The binder covers a patch of 7,8-dihydroneopterin aldolase from Fluviicoccus that is formed by a short helix, the loops and strands around it, and a loop rich in proline and alanine from later in the chain. The binder itself is a 76-residue minibinder of helices and strands. All structures and effects on binding described here are predicted by computation, and none has been measured at the bench.

Target sequence: MDILYIRNLRVEAVIGIFSWEKRIRQPIHVDLEMAVDIRQAAATDDIKHALDYKTVSHRLTEFIAHNEWHLVETLAERIAELLMKEFGVSWLRLTLSKPAALPAADSVGLIIERGDRHAPRLFEPGQ

Starting binder sequence: GNVKLLHMKLKESKNGTVRVVVPVEYETDEVEQFEVTLTAEQMEEFNRVSDEADALGDDELFDEIVGNFFLKVKNQ

This is the structural model for those sequences.
Amino acid sequence: MDILYIRNLRVEAVIGIFSWEKRIRQPIHVDLEMAVDIRQAAATDDIKHALDYKTVSHRLTEFIAHNEWHLVETLAERIAELLMKEFGVSWLRLTLSKPAALPAADSVGLIIERGDRHAPRLFEPGQ
Amino acid sequence: GNVKLLHMKLKESKNGTVRVVVPVEYETDEVEQFEVTLTAEQMEEFNRVSDEADALGDDELFDEIVGNFFLKVKNQ
């Protein structure tokens, strides 16, 4: 199983349960691992057979930044749904971190794993 | 009050504190941006102050109350 990853994607988000949190954007860090099959892209050297990590990162940044969130759990589930439905990702591991949420910790966050690690290997038009 | 919070930003938590960038506007229309470092106790106070200010239902009053909170922390 091949993995395409994005590490430490930084997004400013409205997230949290305190009143000040709904009025400001705070940093969220996103680490993402996605199952891919690179063989056809590598054989053809053609982007149409690859998962487009630039488009994924732009879509995630827009999605996170243009909605208001309370719980990291909710955000994590919605990101996973977006990636699986819009990008056809068969399996992912997602880490969301709030690097400024707890004074006593460098960050607090959530790790989720979703999908089927043995899913079909194709990324075809519409990825 | 005589100062109004603009758009604050949290930077990071480290060594038992949170760093916050605080832009404020004075009644003179001058803008100052400063950074404060909040301890865990000050963060708990901030959470309470902001919730109480929000409950008053006036966004300008909220910005004034929270702006003055940060100005007090800066001057300590």

In the starting model, the binder's first helix lies against target Phe18, Ser19 and Trp20, with binder Met43, Phe46, Asn47 and Ser50 gathered around the tryptophan. Binder Asp54 and Asp59 form salt bridges with target Arg23, and Phe62, on the second helix, touches both Trp20 and Arg23. Elsewhere, a binder loop carrying Ser13 hydrogen bonds to the backbone of the target loop that begins at Pro99.

Each round alters the parent sequence, meaning the best design up to that point, and is judged against it. Substitutions always refer to the binder.

## Round 1: Lys11Glu

Lys11Glu, in the first strand, is predicted to leave binding about the same. The lysine only grazes target Pro27 and Ala100, and the glutamate keeps a faint contact with Ala100. Next door, binder Glu12 gains a hydrogen bond to target His29, with no evident benefit. Tolerance of a charge reversal suggests that this side chain has no important charged partner. The parent sequence keeps Lys11.

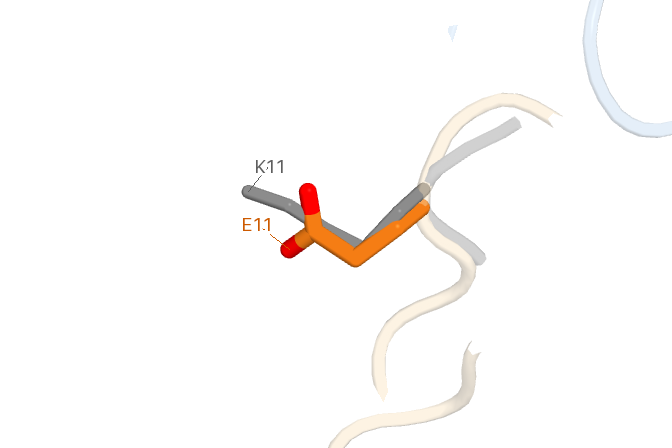
Close-up of Lys11Glu, with the old side chain gray and the new one orange; target residues, blue in these views, are too distant to appear here. Throughout, dashed lines are the polar contacts of just the one model drawn; the description keeps to bonds found in a majority of the models.

## Round 2: Lys11Leu

Lys11Leu is predicted to impair binding. The lysine made only glancing contact with target Pro27 and Ala100, yet with leucine the model cannot place the binder reliably, so there are no new contacts to interpret. Since lysine and glutamate both serve, the position may prefer a polar side chain that is comfortable in water. The substitution is dropped.

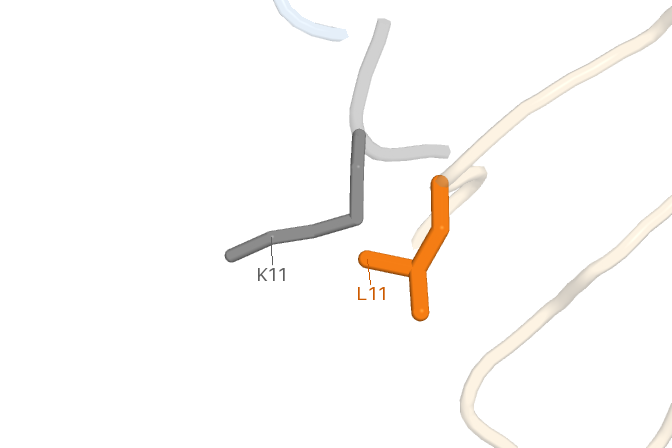
Close-up of Lys11Leu, with no target residue near enough to be drawn.

## Round 3: Ala40Ile and Phe62Trp

Together, Ala40Ile and Phe62Trp make no appreciable difference to predicted binding. In the first helix, Ile40 retains the alanine's contact with target Pro103 and also reaches Ala104. In the second, Trp62 rests against target Trp20 and Arg23, as the phenylalanine did.

Binder Leu10 gains a backbone hydrogen bond with target Arg25 and Glu12 bonds to target His29, while Ser13 loses its bond to the backbone of target Ala105. The extra bulk appears to fit without paying off, although opposing effects of the two substitutions cannot be excluded. Neither is kept.

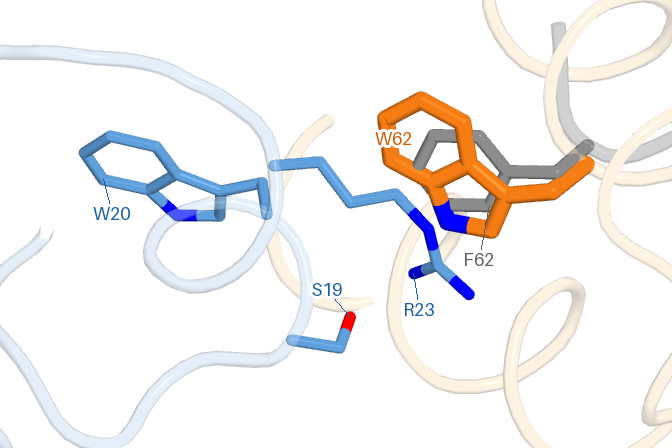
Close-up of Phe62Trp with target Ser19, Trp20 and Arg23.

## Round 4: Phe62Tyr

With Phe62Tyr, the binder is more likely to bind, by the model. The phenylalanine touched target Trp20 and Arg23, whereas the tyrosine settles against Arg23. The backbone of binder Ser50 gains a hydrogen bond to target Ser19, and Glu12 bonds to target His29. In exchange, binder Leu10 loses contact with target Gln26, and Ser13 its bond to target Ala105.

Aromatic rings pair well with arginine, and every ring tried here keeps that contact. Tyrosine's advantage may lie in adding a hydroxyl beside a polar part of the target with little change in size. Tyr62 enters the parent sequence.

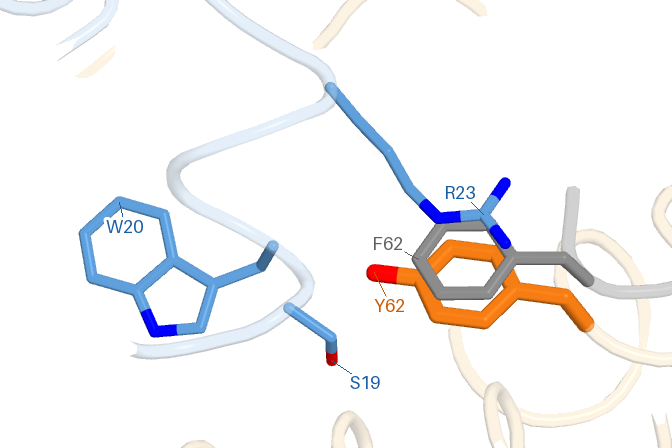
Close-up of Phe62Tyr with target Ser19, Trp20 and Arg23.

## Round 5: Ser13Ile

Ser13Ile is predicted to diminish binding. In the parent sequence, this loop serine pairs backbone to backbone with target Pro99 and also hydrogen bonds to the main chain at Pro99 and Leu102. The isoleucine variant yields no trustworthy arrangement of the complex. Isoleucine has no hydroxyl and is bulky close to its own backbone, so it probably both removes hydrogen bonds and crowds the target loop. Ser13 stays.

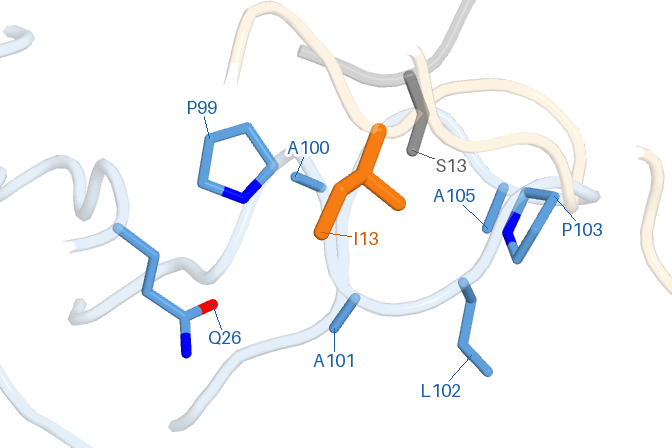
Close-up of Ser13Ile, laid onto the earlier design's pose, with target Gln26, Pro99, Ala100, Ala101, Leu102, Pro103 and Ala105.

## Round 6: Phe46Leu

Phe46Leu, in the first helix, is predicted to improve binding. Both side chains lie against target Trp20, so the visible changes are elsewhere. One helical turn along, binder Ser50 trades its backbone hydrogen bond to target Ser19 for a bond to the backbone of Trp20, and now nestles against Ser19. Binder Leu10 also regains contact with target Gln26.

A plausible reading is that the smaller leucine preserves the hydrophobic contact while letting the helix sit more snugly. Leu46 joins Tyr62 in the parent sequence.

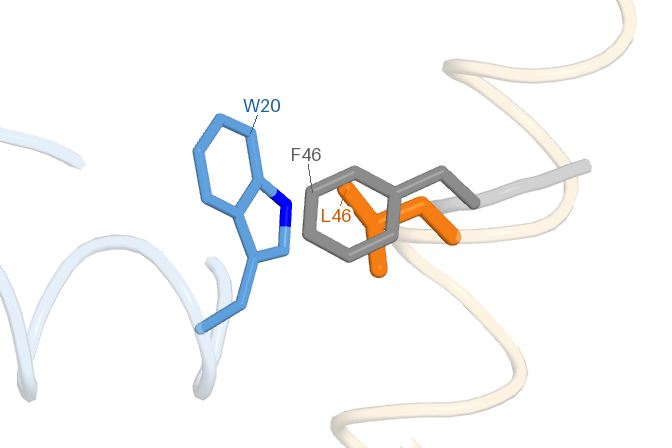
Close-up of Phe46Leu with target Trp20.

## Round 7: Ser50Ala

By the model, Ser50Ala makes the binder far less likely to bind. The serine, in the first helix, fits against target Ser19 and Trp20 and hydrogen bonds to the Trp20 backbone. With alanine, the binder's position on the target becomes uncertain. Alanine suits helices well and differs from serine only by lacking the hydroxyl, which points to that group and its hydrogen bond as the likely loss. The serine is retained.

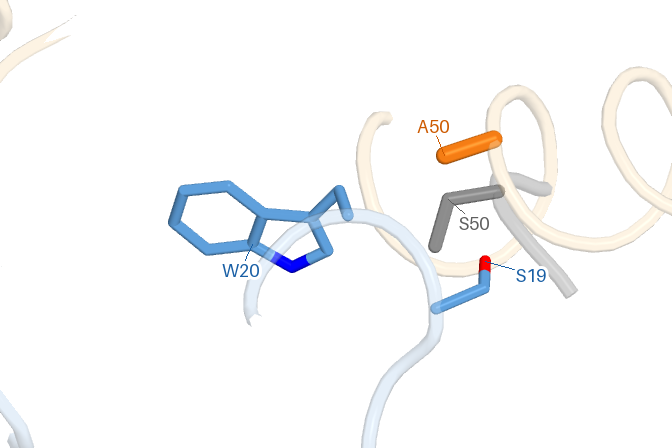
Close-up of Ser50Ala with target Ser19 and Trp20.

## Round 8: Lys4Ser and Thr37Ala

The pairing of Lys4Ser and Thr37Ala is predicted to boost binding greatly. Position 4 lies in a loop near the binder's start and position 37 in its third strand, and neither touches the target consistently, before or after. The interface shifts at binder Ser13, which gains contact with target Pro103 and hydrogen bonds to the backbone of Ala105 and Asp106, while giving up its bond to Leu102.

An indirect effect on the binder's shape is possible, but the contacts do not explain so large a gain, and neither substitution can be credited alone. Both pass into the parent sequence.

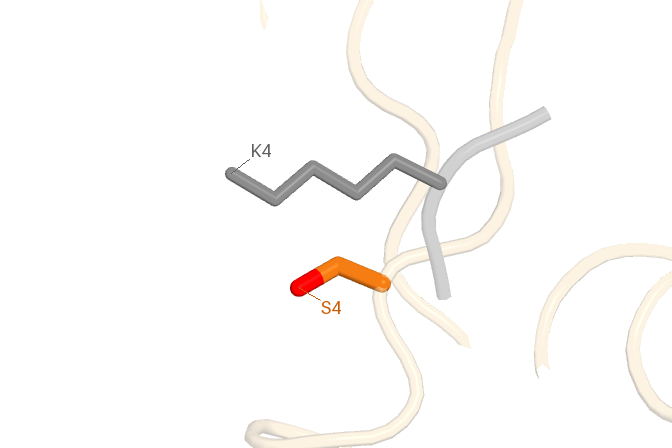
Close-up of Lys4Ser, with the old binder laid onto the new pose and no target residue close enough to be drawn.

## Round 9: Asn47Asp

Predicted binding holds steady with Asn47Asp. Like the asparagine, the aspartate in the first helix leans on target Phe18 and hydrogen bonds to Trp20. The two side chains are nearly the same shape, and each has an oxygen that can accept a bond from the tryptophan's ring NH, which may be why the added charge matters little. The parent sequence continues with Asn47.

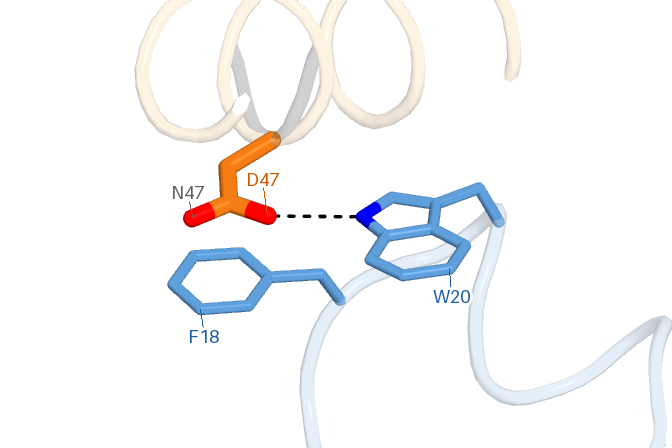
Close-up of Asn47Asp with target Phe18 and Trp20.

## Round 10: Met8Phe

Met8Phe leaves the binder about as likely to bind, by the model. The methionine, in a loop ahead of the first strand, touches target Ile24, and the phenylalanine extends that contact to Trp20. Meanwhile, binder Glu12 loses its hold on target His29 and Pro99, and Ser13 swaps its bond to target Asp106 for one to Leu102. Either hydrophobic side chain seems adequate here, and any gain from the ring may be offset by those losses. Met8 remains.

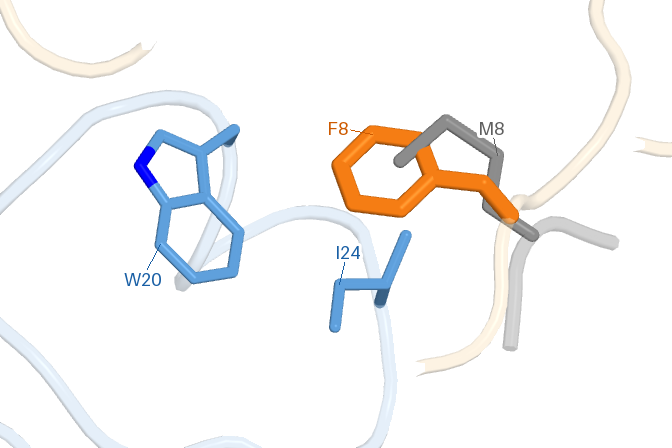
Close-up of Met8Phe with target Trp20 and Ile24.

## Round 11: Ser50Tyr

Ser50Tyr is predicted to impair binding severely. The tyrosine touches more of the target than the serine did, spreading from Ser19 and Trp20 to Arg23 and Ile24, but the hydrogen bond to the Trp20 backbone is gone. Binder Asp51 also loses contact with target Phe18, and Ser13 loses its bonds to target Ala105 and Asp106. New backbone-directed bonds from binder Leu10 to target Arg25 and from Ser13 to target Leu102 do not compensate.

Alanine and tyrosine both forfeit the serine's bond, so this site appears to need a hydroxyl held close to the helix. Tyrosine carries its own too far out. The substitution is discarded.

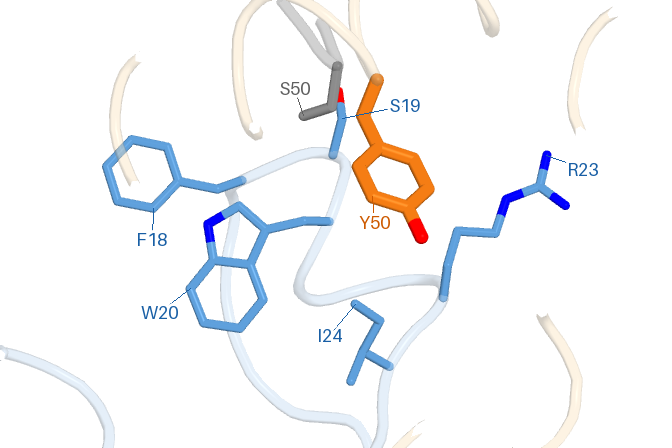
Close-up of Ser50Tyr with target Phe18, Ser19, Trp20, Arg23 and Ile24.

## Round 12: Glu64Arg

Glu64Arg has essentially no predicted effect on binding. Neither side chain at this position in the second helix makes lasting contact with the target, which probably explains why reversing the charge goes unnoticed. The parent sequence is unchanged.

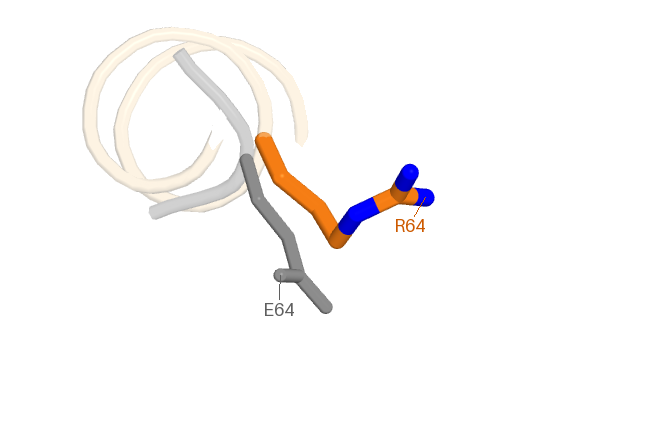
Close-up of Glu64Arg, with no target residue near enough to be shown.

## Round 13: Glu12Asn

With Glu12Asn, binding is predicted to stay much as it is. The glutamate, in the loop just before Ser13, hydrogen bonds to target His29 and rests on Pro99. The shorter asparagine keeps only the Pro99 contact, and binder Ser13 shifts a bond from target Asp106 to Leu102. The His29 bond thus seems dispensable, perhaps because water can satisfy the same groups. Glu12 is kept.

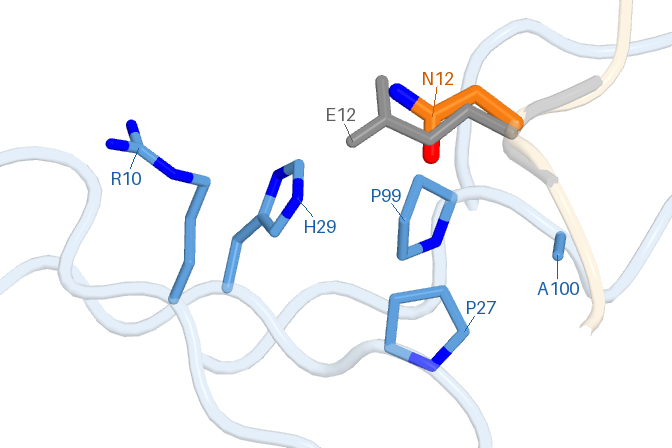
Close-up of Glu12Asn with target Arg10, Pro27, His29, Pro99 and Ala100.

## Round 14: Lys11Glu and Glu12Asn

Combining Lys11Glu with Glu12Asn neither raises nor lowers predicted binding appreciably. Glu11 brushes target Ala100 as the lysine did, and Asn12 again stays against target Pro99 without the bond to His29. Moving the negative charge one residue along apparently makes little difference to the target. The pair is not carried forward.

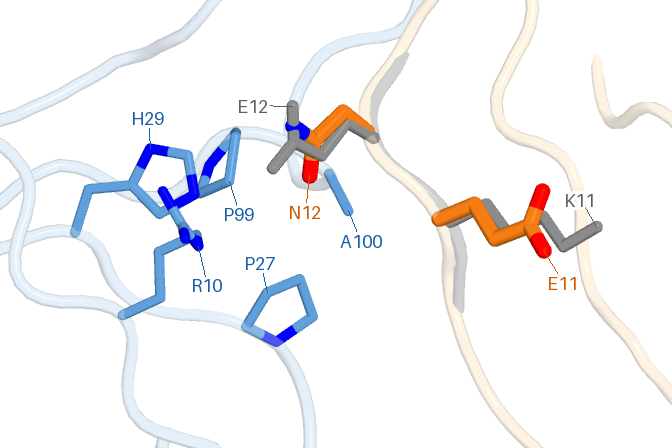
Close-up of Glu12Asn and Lys11Glu with target Arg10, Pro27, His29, Pro99 and Ala100.

## Round 15: Lys11Glu

Lys11Glu alone, now made in the current parent sequence, leaves the model's likelihood of binding about level. Old and new side chains both just skim target Ala100. This agrees with round 1, so the indifference to charge persists after the substitutions adopted since then. Lys11 stays in place.

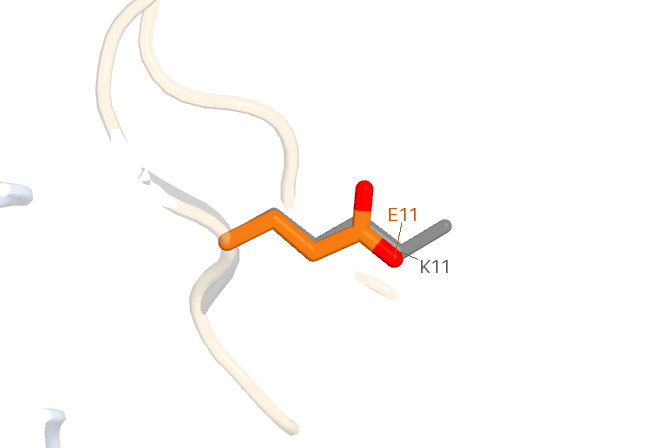
Close-up of Lys11Glu, with no target residue within drawing distance.

## Round 16: Leu46Trp

Leu46Trp is predicted to diminish binding sharply. The tryptophan keeps the leucine's contact with target Trp20 and adds Ile24, and binder Glu12 gains packing against target His29. However, binder Ser50 loses contact with target Ser19, and both Ser50 and Tyr62 lose the hydrogen bonds that they make to the Trp20 backbone in the parent sequence.

The large ring probably props the binder away from these polar partners. That fits round 6, where leucine also outperformed an aromatic residue and allowed the Ser50 bond to form. Leu46 is retained.

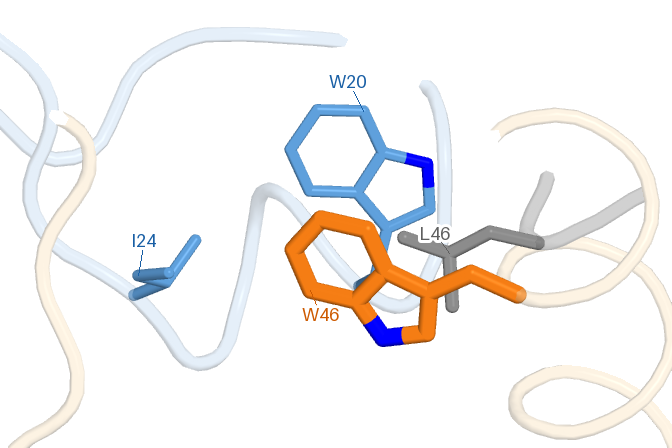
Close-up of Leu46Trp with target Trp20 and Ile24.

## The final design

The best design is the one from round 8, carrying Lys4Ser, Thr37Ala, Phe46Leu and Phe62Tyr. By the model, it is far more likely to bind than the starting design, and its interface is predicted with confidence.

Final binder sequence: GNVSLLHMKLKESKNGTVRVVVPVEYETDEVEQFEVALTAEQMEELNRVSDEADALGDDELYDEIVGNFFLKVKNQ

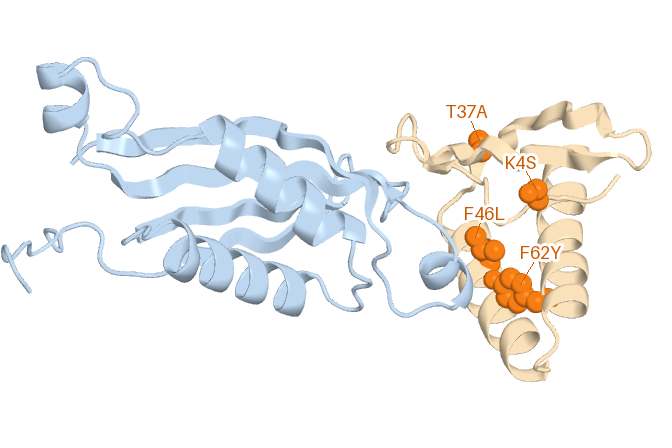
The whole final complex, with the target pale blue, the binder pale orange and the side chains that differ from the start as orange spheres.

## What the target wants from a binder

The predictions favor a close fit around target Trp20 that engages both its ring and its backbone. On the binder, that means a moderately sized hydrophobic residue, leucine, at 46, serine's short hydroxyl at 50, and asparagine or aspartate at 47. Tyrosine is preferred at 62, where in the final model it lies against target Arg23 and bonds to the Trp20 backbone. The other anchor is a small hydrogen-bonding residue, serine, at 13, facing the main chain of the target loop from Pro99 to Asp106.

Around these, binder Leu10, Val18 and Met43 supply hydrophobic contacts, Asp51 bonds to target Ser19, and Asp54 and Asp59 pair with target Arg23, though none of them was varied. Position 8 accepts methionine or phenylalanine, position 12 glutamate or asparagine, and positions 11 and 64 either charge. Ser4 and Ala37 are favored as a pair, for reasons the contacts leave open.

The predictions argue against aromatic bulk at 46 or 50, removal of the hydroxyl at 50, isoleucine at 13 and leucine at 11. At 46 and 50, side chains that touch more of the target but cost hydrogen bonds to its backbone are expected to bind much less well.